# Design review: a minibinder against a family 20 carbohydrate-binding module protein

The target was a carbohydrate-binding module family 20 domain-containing protein from an unclassified Nocardiopsis.

Target sequence, possibly a single domain of the protein: MTWGSSDDGGSTCTTVATEFNVQAETHYGQEVYVVGSIPELGSWDPASGLRLSTNETSYPWWGGSTGLPVGTEFEYKYVKIDGSGNVVWQEGDNRVATAEDSGGDCTQAFTDHWS

Starting minibinder: MSKEELKEYIRDVIAELIENGEEEEAIRVADEFIEENKDDPDIKDFVHGVMHRELDEYRERRRRS

Predicted structure:
Amino acid sequence: MTWGSSDDGGSTCTTVATEFNVQAETHYGQEVYVVGSIPELGSWDPASGLRLSTNETSYPWWGGSTGLPVGTEFEYKYVKIDGSGNVVWQEGDNRVATAEDSGGDCTQAFTDHWS
Amino acid sequence: MSKEELKEYIRDVIAELIENGEEEEAIRVADEFIEENKDDPDIKDFVHGVMHRELDEYRERRRRS
Repeated sequence: MTWGSSDDGGSTCTTVATEFNVQAETHYGQEVYVVGSIPELGSWDPASGLRLSTNETSYPWWGGSTGLPVGTEFEYKYVKIDGSGNVVWQEGDNRVATAEDSGGDCTQAFTDHWS
Repeated sequence: MSKEELKEYIRDVIAELIENGEEEEAIRVADEFIEENKDDPDIKDFVHGVMHRELDEYRERRRRS
């Protein structure tokens, strides 16, 4: 019988650089944010969410990243927020995830769709 | 004009308008350009991407000032 050894040498991460990528079509002036259950995602307050960005090479993909504590289970959703502060929440259930070093270099990435 | 030249043209026009605070004019120009090129979905996405980047940069400057 063989089982995997502990990966203690590769477990020096206390945080993982977690990248959020979402495909979302937006009106001019809207920006996309990630809002979630943990402080790094604004503790469900859209005004404190993780701001994503896009450009002429990636639209309609919006992307951004933040450091999350390894091993933390969290929930999140995407929102669109315009210059007047109007918030549109993505419909559906909250997404559930765990912060983990899935990239092998203290990184993690999610690929999501607004619709 | 080639597709790449069209993209460069509209990017430069939108950038100048946004940098000068002419957001409403930039929107009008962007929408007109998309309509003129409606057979090419690449143009629509490119123009939206330019608009979002330029508006984001403009907001960042105002937030800091």

Every structure and binding outcome here was computed, with no laboratory measurement behind it.

## 1. H52M+R59L

The starting design served as the first reference, and both swaps fell in its helix 3. Binder His52 had hydrogen-bonded to target Thr26 and the Gln30 backbone while resting against Thr54, Tyr59 and Trp62. Binder Arg59 had formed a salt bridge with target Glu31 and a hydrogen bond to the Gly29 backbone.

The bottom line was far poorer predicted binding. No reliable bound structure emerged, plausibly because neither hydrophobic replacement could supply the former polar bonds.

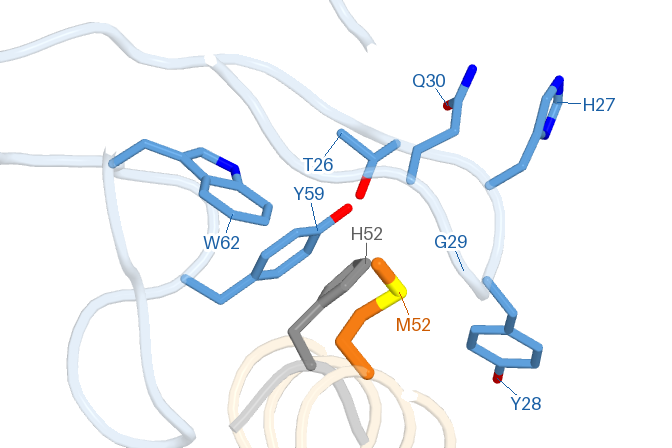
H52M, with the old side chain in gray, the new one in orange, and target residues including Thr26, Gln30, Tyr59 and Trp62 in blue. These views use one predicted model apiece and draw its polar contacts as dashes; the text counts only contacts that most of the models share.

## 2. F46M+V47E

In binder helix 3, Phe46 had lain against target Glu56, and its neighbor Val47 had grazed target Tyr28.

The variant was predicted to bind much worse than the reference. It could not be placed on the target with confidence, so there were no contacts to explain the loss. A charge at a formerly hydrophobic position may have disturbed the binder's own packing.

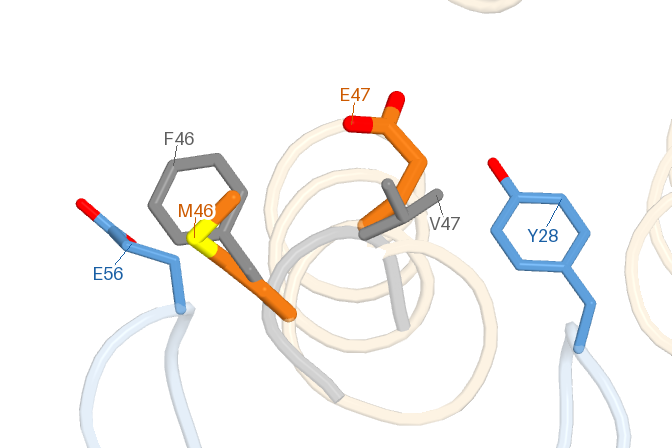
F46M+V47E beside target Tyr28 and Glu56.

## 3. D45W+F46K

Binder Asp45, also in helix 3, had touched target Tyr59 and sat near the like charge of Glu25. Binder Phe46 had contacted target Glu56.

In the model, the pair seemed to hurt binding badly. Trp45 hydrogen-bonded to target Glu25 and spread over Tyr59 and Pro60, while Lys46 still met target Glu56. Despite some gains elsewhere, binder His52 lost target Thr26 and Tyr59, and binder Arg59 lost its salt bridge. The new contacts apparently came at the expense of more valuable ones.

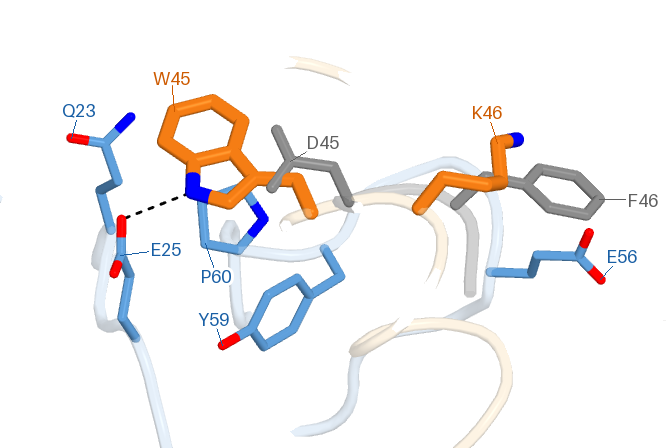
D45W+F46K with target Glu25, Glu56, Tyr59 and Pro60.

## 4. G49R+E60Y

Along helix 3, binder Gly49 had lightly touched target Asn55, Glu56 and Tyr59, and binder Glu60 had formed a salt bridge with target Arg51.

Against the target, the modelled variant performed far worse than the reference and found no convincing bound position. Arginine may have been too large where glycine had let the helix approach closely, although that swap was not tested alone.

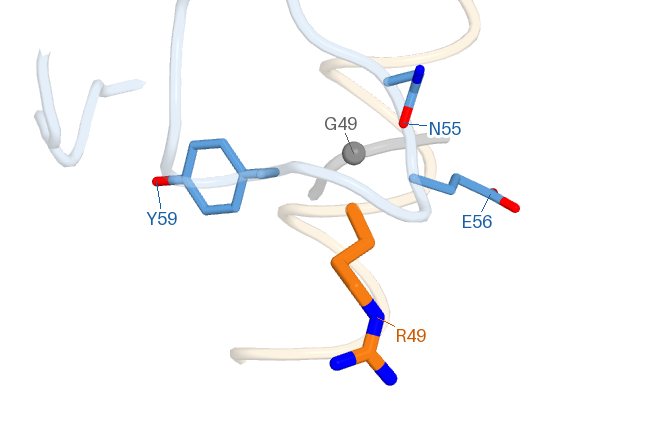
G49R near target Asn55, Glu56 and Tyr59.

## 5. D45N+D56Q

Two helix 3 acids became neutral amides. Binder Asp45 had rested on target Tyr59 near Glu25. Binder Asp56 had paired with target Arg51 but also lay close to the acidic Glu31.

For predicted binding, the pair was beneficial, and it became the reference. Asn45 kept the Tyr59 contact, Gln56 only brushed target Glu31 and Arg51, and binder Arg53 left target Asn55. Relief of charge repulsion probably outweighed the lost salt bridge, though the credit could not be divided between the swaps.

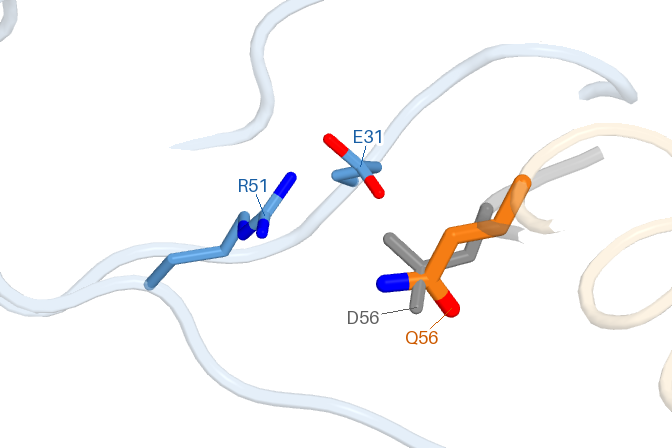
D56Q with target Glu31 and Arg51.

## 6. N45D+Q56L

Binder Asn45, lying on target Tyr59, reverted to aspartate. Binder Gln56, in faint contact with target Glu31 and Arg51, became leucine.

The net result was far poorer computed binding. Asp45 stayed on Tyr59, Leu56 pressed against target Glu31, and binder Arg59 gained a hydrogen bond to the target's Gly29 backbone. The restored acid, a hydrophobic group set against a charged surface, or both could have been responsible.

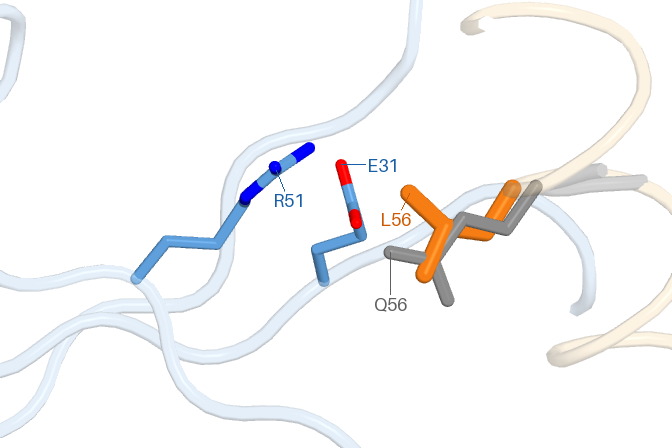
Q56L beside target Glu31 and Arg51.

## 7. I34V+F46L

Binder Ile34, in helix 2, had skimmed target Tyr28, while binder Phe46 had leaned on target Glu56.

This variant was expected to bind far worse than the reference. Val34 remained marginal and Leu46 scarcely reached Glu56. Binder Ala30 settled against target Tyr28, but binder Asp31 lost its hydrogen bond to that residue. The smaller side chains may have shifted how the helices sat on the target.

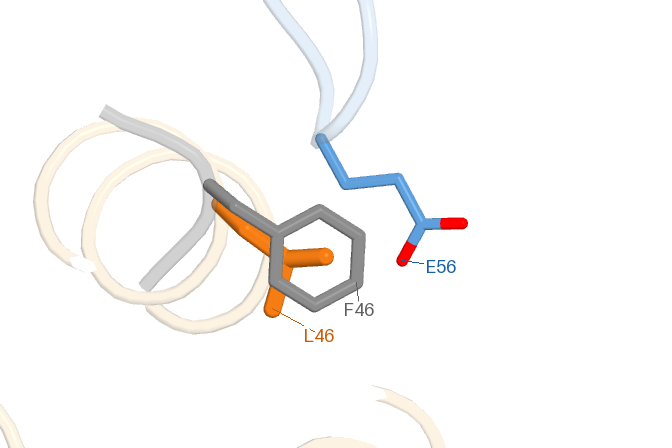
F46L next to target Glu56.

## 8. F46S

This step changed only binder Phe46, whose ring had lain against target Glu56.

The swap appeared to hurt modelled binding. Ser46 hardly touched Glu56, and a hydrogen bond gained between binder Arg59 and the target's Gly29 backbone did not compensate. Bulk at position 46 therefore seemed useful. The loss was milder than in step 7, hinting that I34V had added to the damage there.

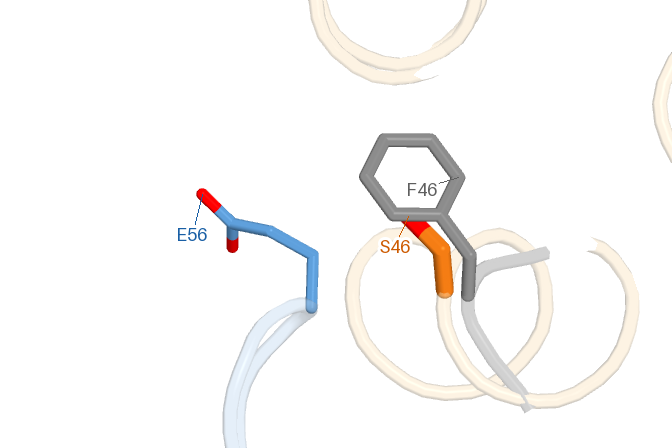
F46S with target Glu56.

## 9. A30V+Q56S

Binder Ala30, in helix 2, had only just reached target Tyr28. Binder Gln56 had been similarly loose against target Glu31 and Arg51.

In the predictions, the variant performed worse than the reference. Yet Val30 packed against Tyr28, Ser56 hydrogen-bonded to both charged residues, and binder Arg53 and Arg59 gained contacts. The contacts did not explain the loss; one possibility was that valine and serine favor a helix less than the residues they replaced.

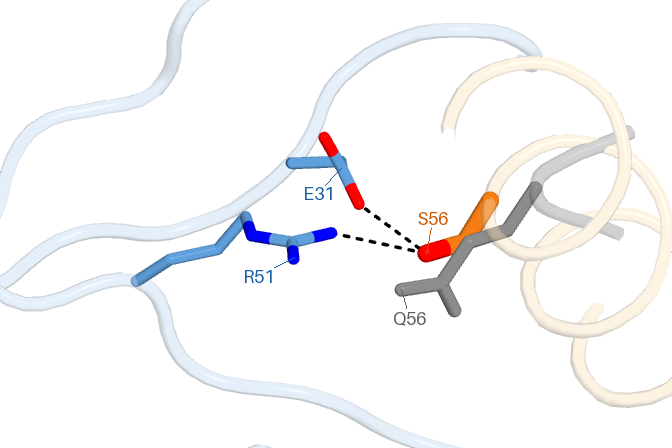
Q56S near target Glu31 and Arg51.

## 10. E60M

Binder Glu60, toward the end of helix 3, had held a salt bridge with target Arg51.

For computed binding, the swap was essentially inconsequential, and the reference kept glutamate. Met60 made no lasting contact with the target. The salt bridge was presumably worth little, as is common for charge pairs exposed to water.

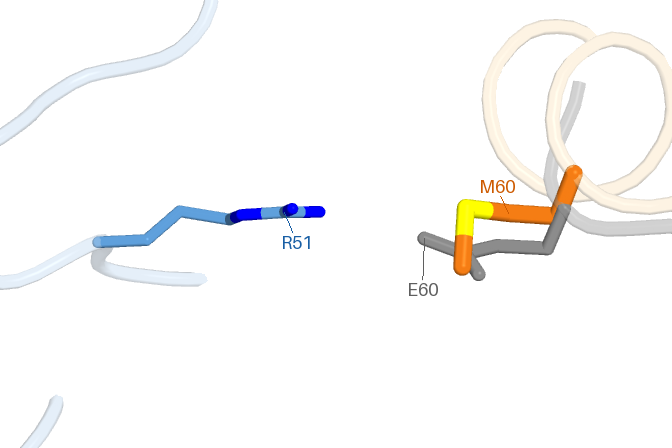
E60M beside target Arg51.

## 11. L55S

Binder Leu55, in helix 3, had made glancing contact with target Tyr28 and Gly29.

The bottom line on L55S was improved predicted binding, and it was carried forward. Ser55 had no steady target contact, but other binder residues engaged more closely: Asp31 packed against target Tyr28, Arg53 returned to target Asn55, and Gln56 hydrogen-bonded to the target's Leu52 backbone. Removing a bulky side chain that contributed little probably let the binder seat better.

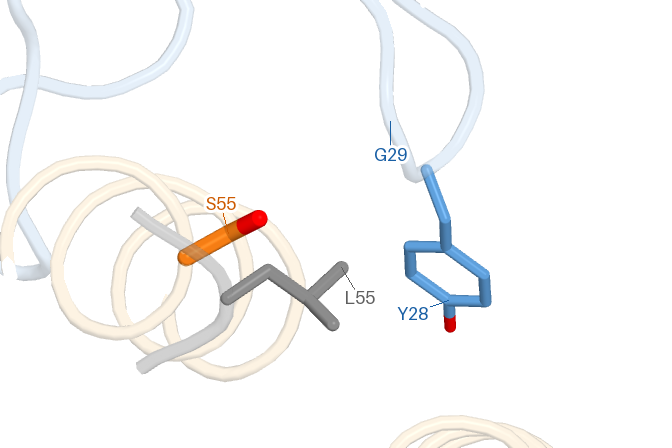
L55S with target Tyr28 and Gly29.

## 12. N45W+H52I

Binder Asn45 had touched target Tyr59. Binder His52 had nestled among target Thr26, Thr54, Tyr59 and Trp62, with hydrogen bonds to Thr26 and the Gln30 backbone.

The variant bound much worse in the model. Trp45 engaged target Glu25, Tyr59 and Pro60, as in step 3. Ile52 kept most of the packing but lost the hydrogen bonds, and binder Asp31 and Gln56 also shed contacts. This suggested that the site around position 52 needed polar bonds as well as filling, although tryptophan could have shared the blame.

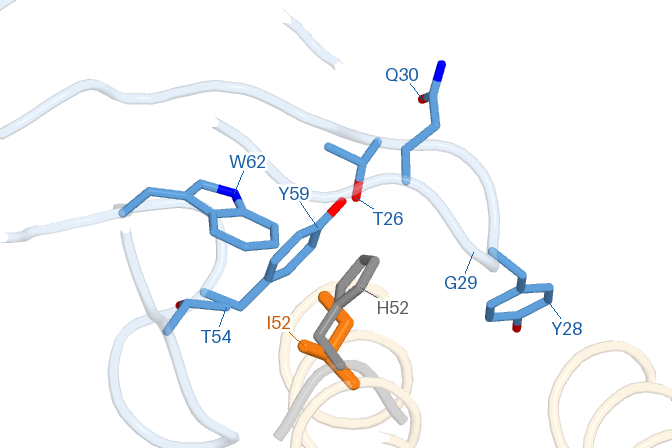
H52I among target Thr26, Gln30, Thr54, Tyr59 and Trp62.

## 13. F46N+G49K

Binder Phe46 had rested on target Glu56, and binder Gly49 had lain just within reach of target Asn55, Glu56 and Tyr59.

The calculations suggested that the pair hurt binding severely, and they gave no dependable bound structure. As in step 4, a long side chain at position 49 may have collided with the target loop, this time compounded by loss of the aromatic ring.

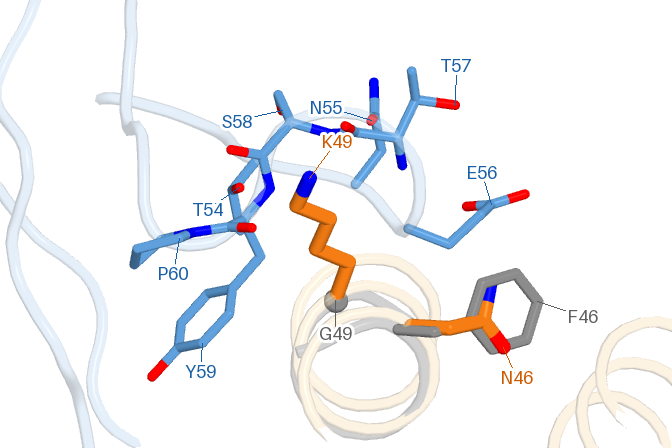
F46N+G49K laid onto the earlier design's pose, with target residues Thr54 through Pro60.

## 14. A30L

Binder Ala30 had sat in helix 2 at the fringe of target Tyr28.

Against the target, the A30L variant was predicted to perform far worse than the reference. Leu30 still only grazed Tyr28, and binder His52 stopped packing against target Thr26. So small a change in contacts hardly explained the drop. Leucine may have crowded the binder's own helices.

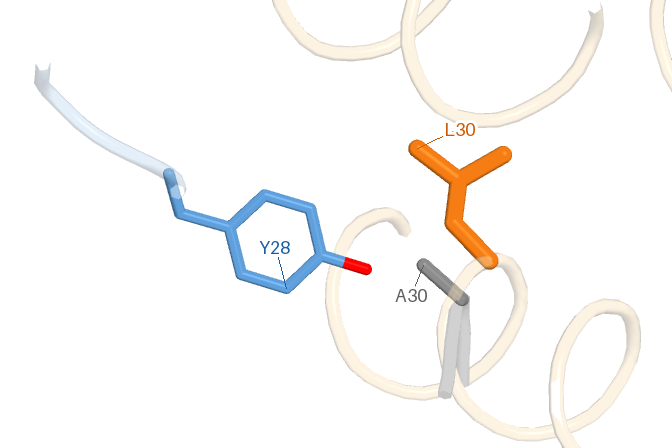
A30L near target Tyr28.

## 15. V47I+Q56F

In helix 3, binder Val47 had brushed target Tyr28. Binder Gln56 had by now been hydrogen-bonding to target Glu31 and the Leu52 backbone while lying against Glu31 and Ser53.

For modelled binding, the pair was very harmful. Ile47 had no stable target contact, and Phe56 traded the polar network for packing against target Arg51. Binder Asp31 let go of target Tyr28, and binder Arg11 lost a salt bridge to target Glu56. The missing hydrogen bonds were a likely cause, though neither swap was isolated.

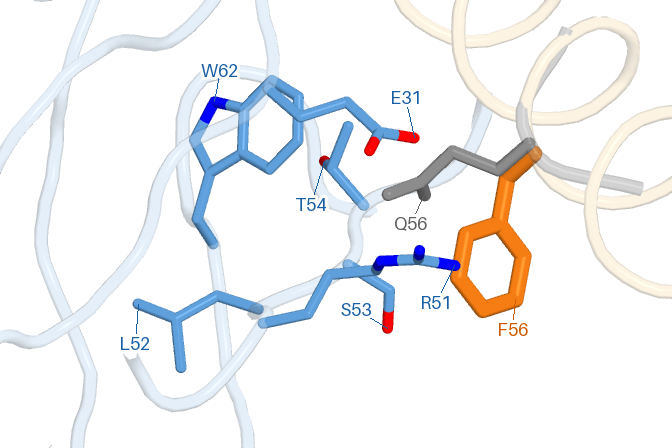
Q56F with target Glu31, Arg51, Leu52 and Ser53.

## 16. F46W+H48Y

Two helix 3 rings were enlarged. Binder Phe46 had contacted target Glu56, and binder His48 had lain against target Tyr28 and Tyr59.

The net result was improved computed binding, and the variant became the reference. Trp46 and Tyr48 kept the same partners, while the salt bridge from binder Arg11 to target Glu56 disappeared and so looked dispensable. Larger rings may have covered the same surfaces more fully, but either swap could have supplied the gain.

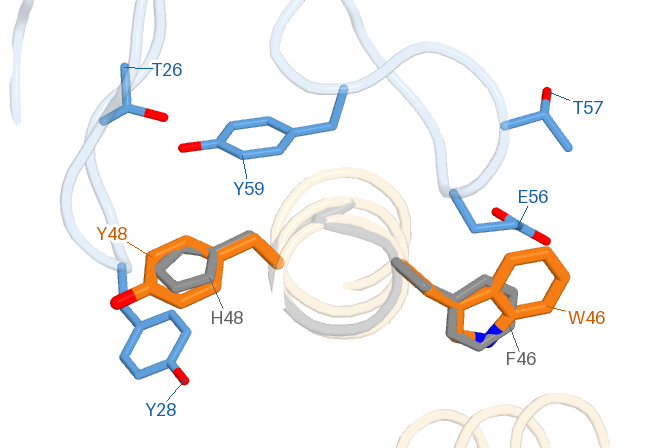
F46W+H48Y beside target Tyr28, Glu56 and Tyr59.

## 17. I34Y+N45V

Binder Ile34 in helix 2 had made slight contact with target Tyr28, and binder Asn45 in helix 3 had rested on target Tyr59.

The variant was predicted to bind far worse, and its placement was too uncertain to assign contacts. Tyrosine might have overfilled the space between the binder's helices, or valine might have suited position 45 poorly.

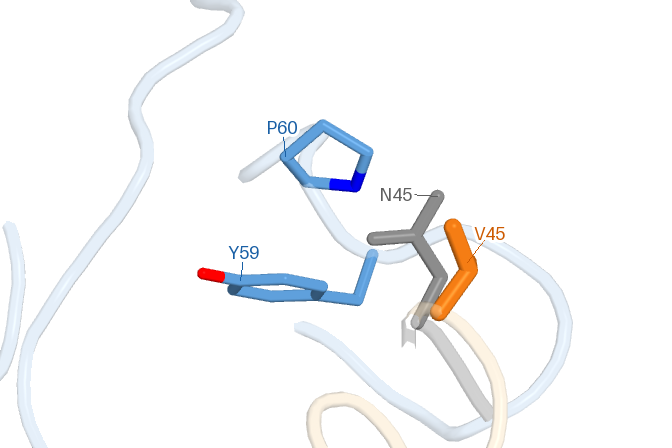
N45V laid onto the earlier design's pose, near target Tyr59 and Pro60.

## 18. A30G+D31E

Both helix 2 positions faced target Tyr28. Binder Ala30 had skimmed it, and binder Asp31 had both packed against it and hydrogen-bonded to it.

The pair seemed to hurt predicted binding, so the reference stood. Neither new residue held a target contact. Binder Glu23 and Ser55 engaged Tyr28 instead, while binder Tyr48 lost it. Glutamate may have been too long to reproduce the aspartate's bond, and glycine may have loosened the helix.

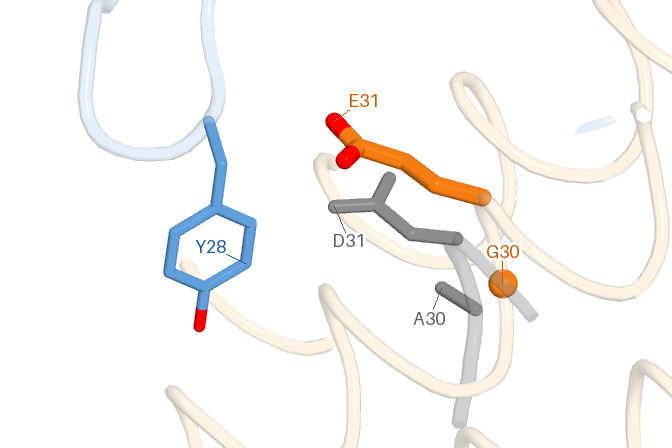
A30G+D31E with target Tyr28.

## The best design and what the target favored

The best design came from step 16 and carried D45N+F46W+H48Y+L55S+D56Q. It was predicted to bind far better than the start, with a confidently modelled interface.

Final sequence: MSKEELKEYIRDVIAELIENGEEEEAIRVADEFIEENKDDPDIKNWVYGVMHRESQEYRERRRRS

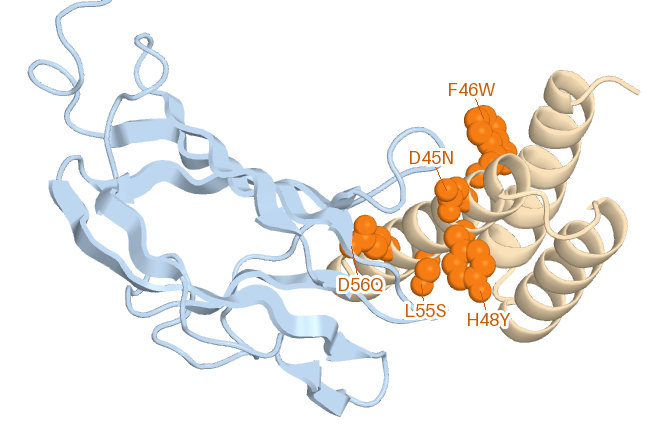
The whole final complex, with the target in pale blue, the binder in pale orange and side chains that differ from the start as orange spheres.

The predictions favored an interface built on binder helix 3 and centered on His52, which combined packing with hydrogen bonds to target Thr26 and the Gln30 backbone. Target Tyr28 was held by binder Ile27, Asp31, Tyr48 and Met51, and every variant that lost the Asp31 hydrogen bond fared worse. Binder Arg53 and Arg59 supplied salt bridges to target Glu56 and Glu31, respectively.

Around that center, the models preferred large aromatics at binder positions 46 and 48, and neutral amides at 45 and 56 near the target's acids, with each pair's gain seen only jointly. They also preferred a small serine to leucine at 55, while position 60 tolerated losing its charge.

The predictions argued against enlarging binder Ala30 or shrinking the ring at 46. On the weaker evidence of paired swaps, they also disfavored replacing binder His52 or Ile34, long side chains at 49, tryptophan at 45 and hydrophobic residues at 56. Added contacts alone were a poor guide: the favored designs kept the hydrogen bonds of His52 and Asp31 and adjusted charge and size around them.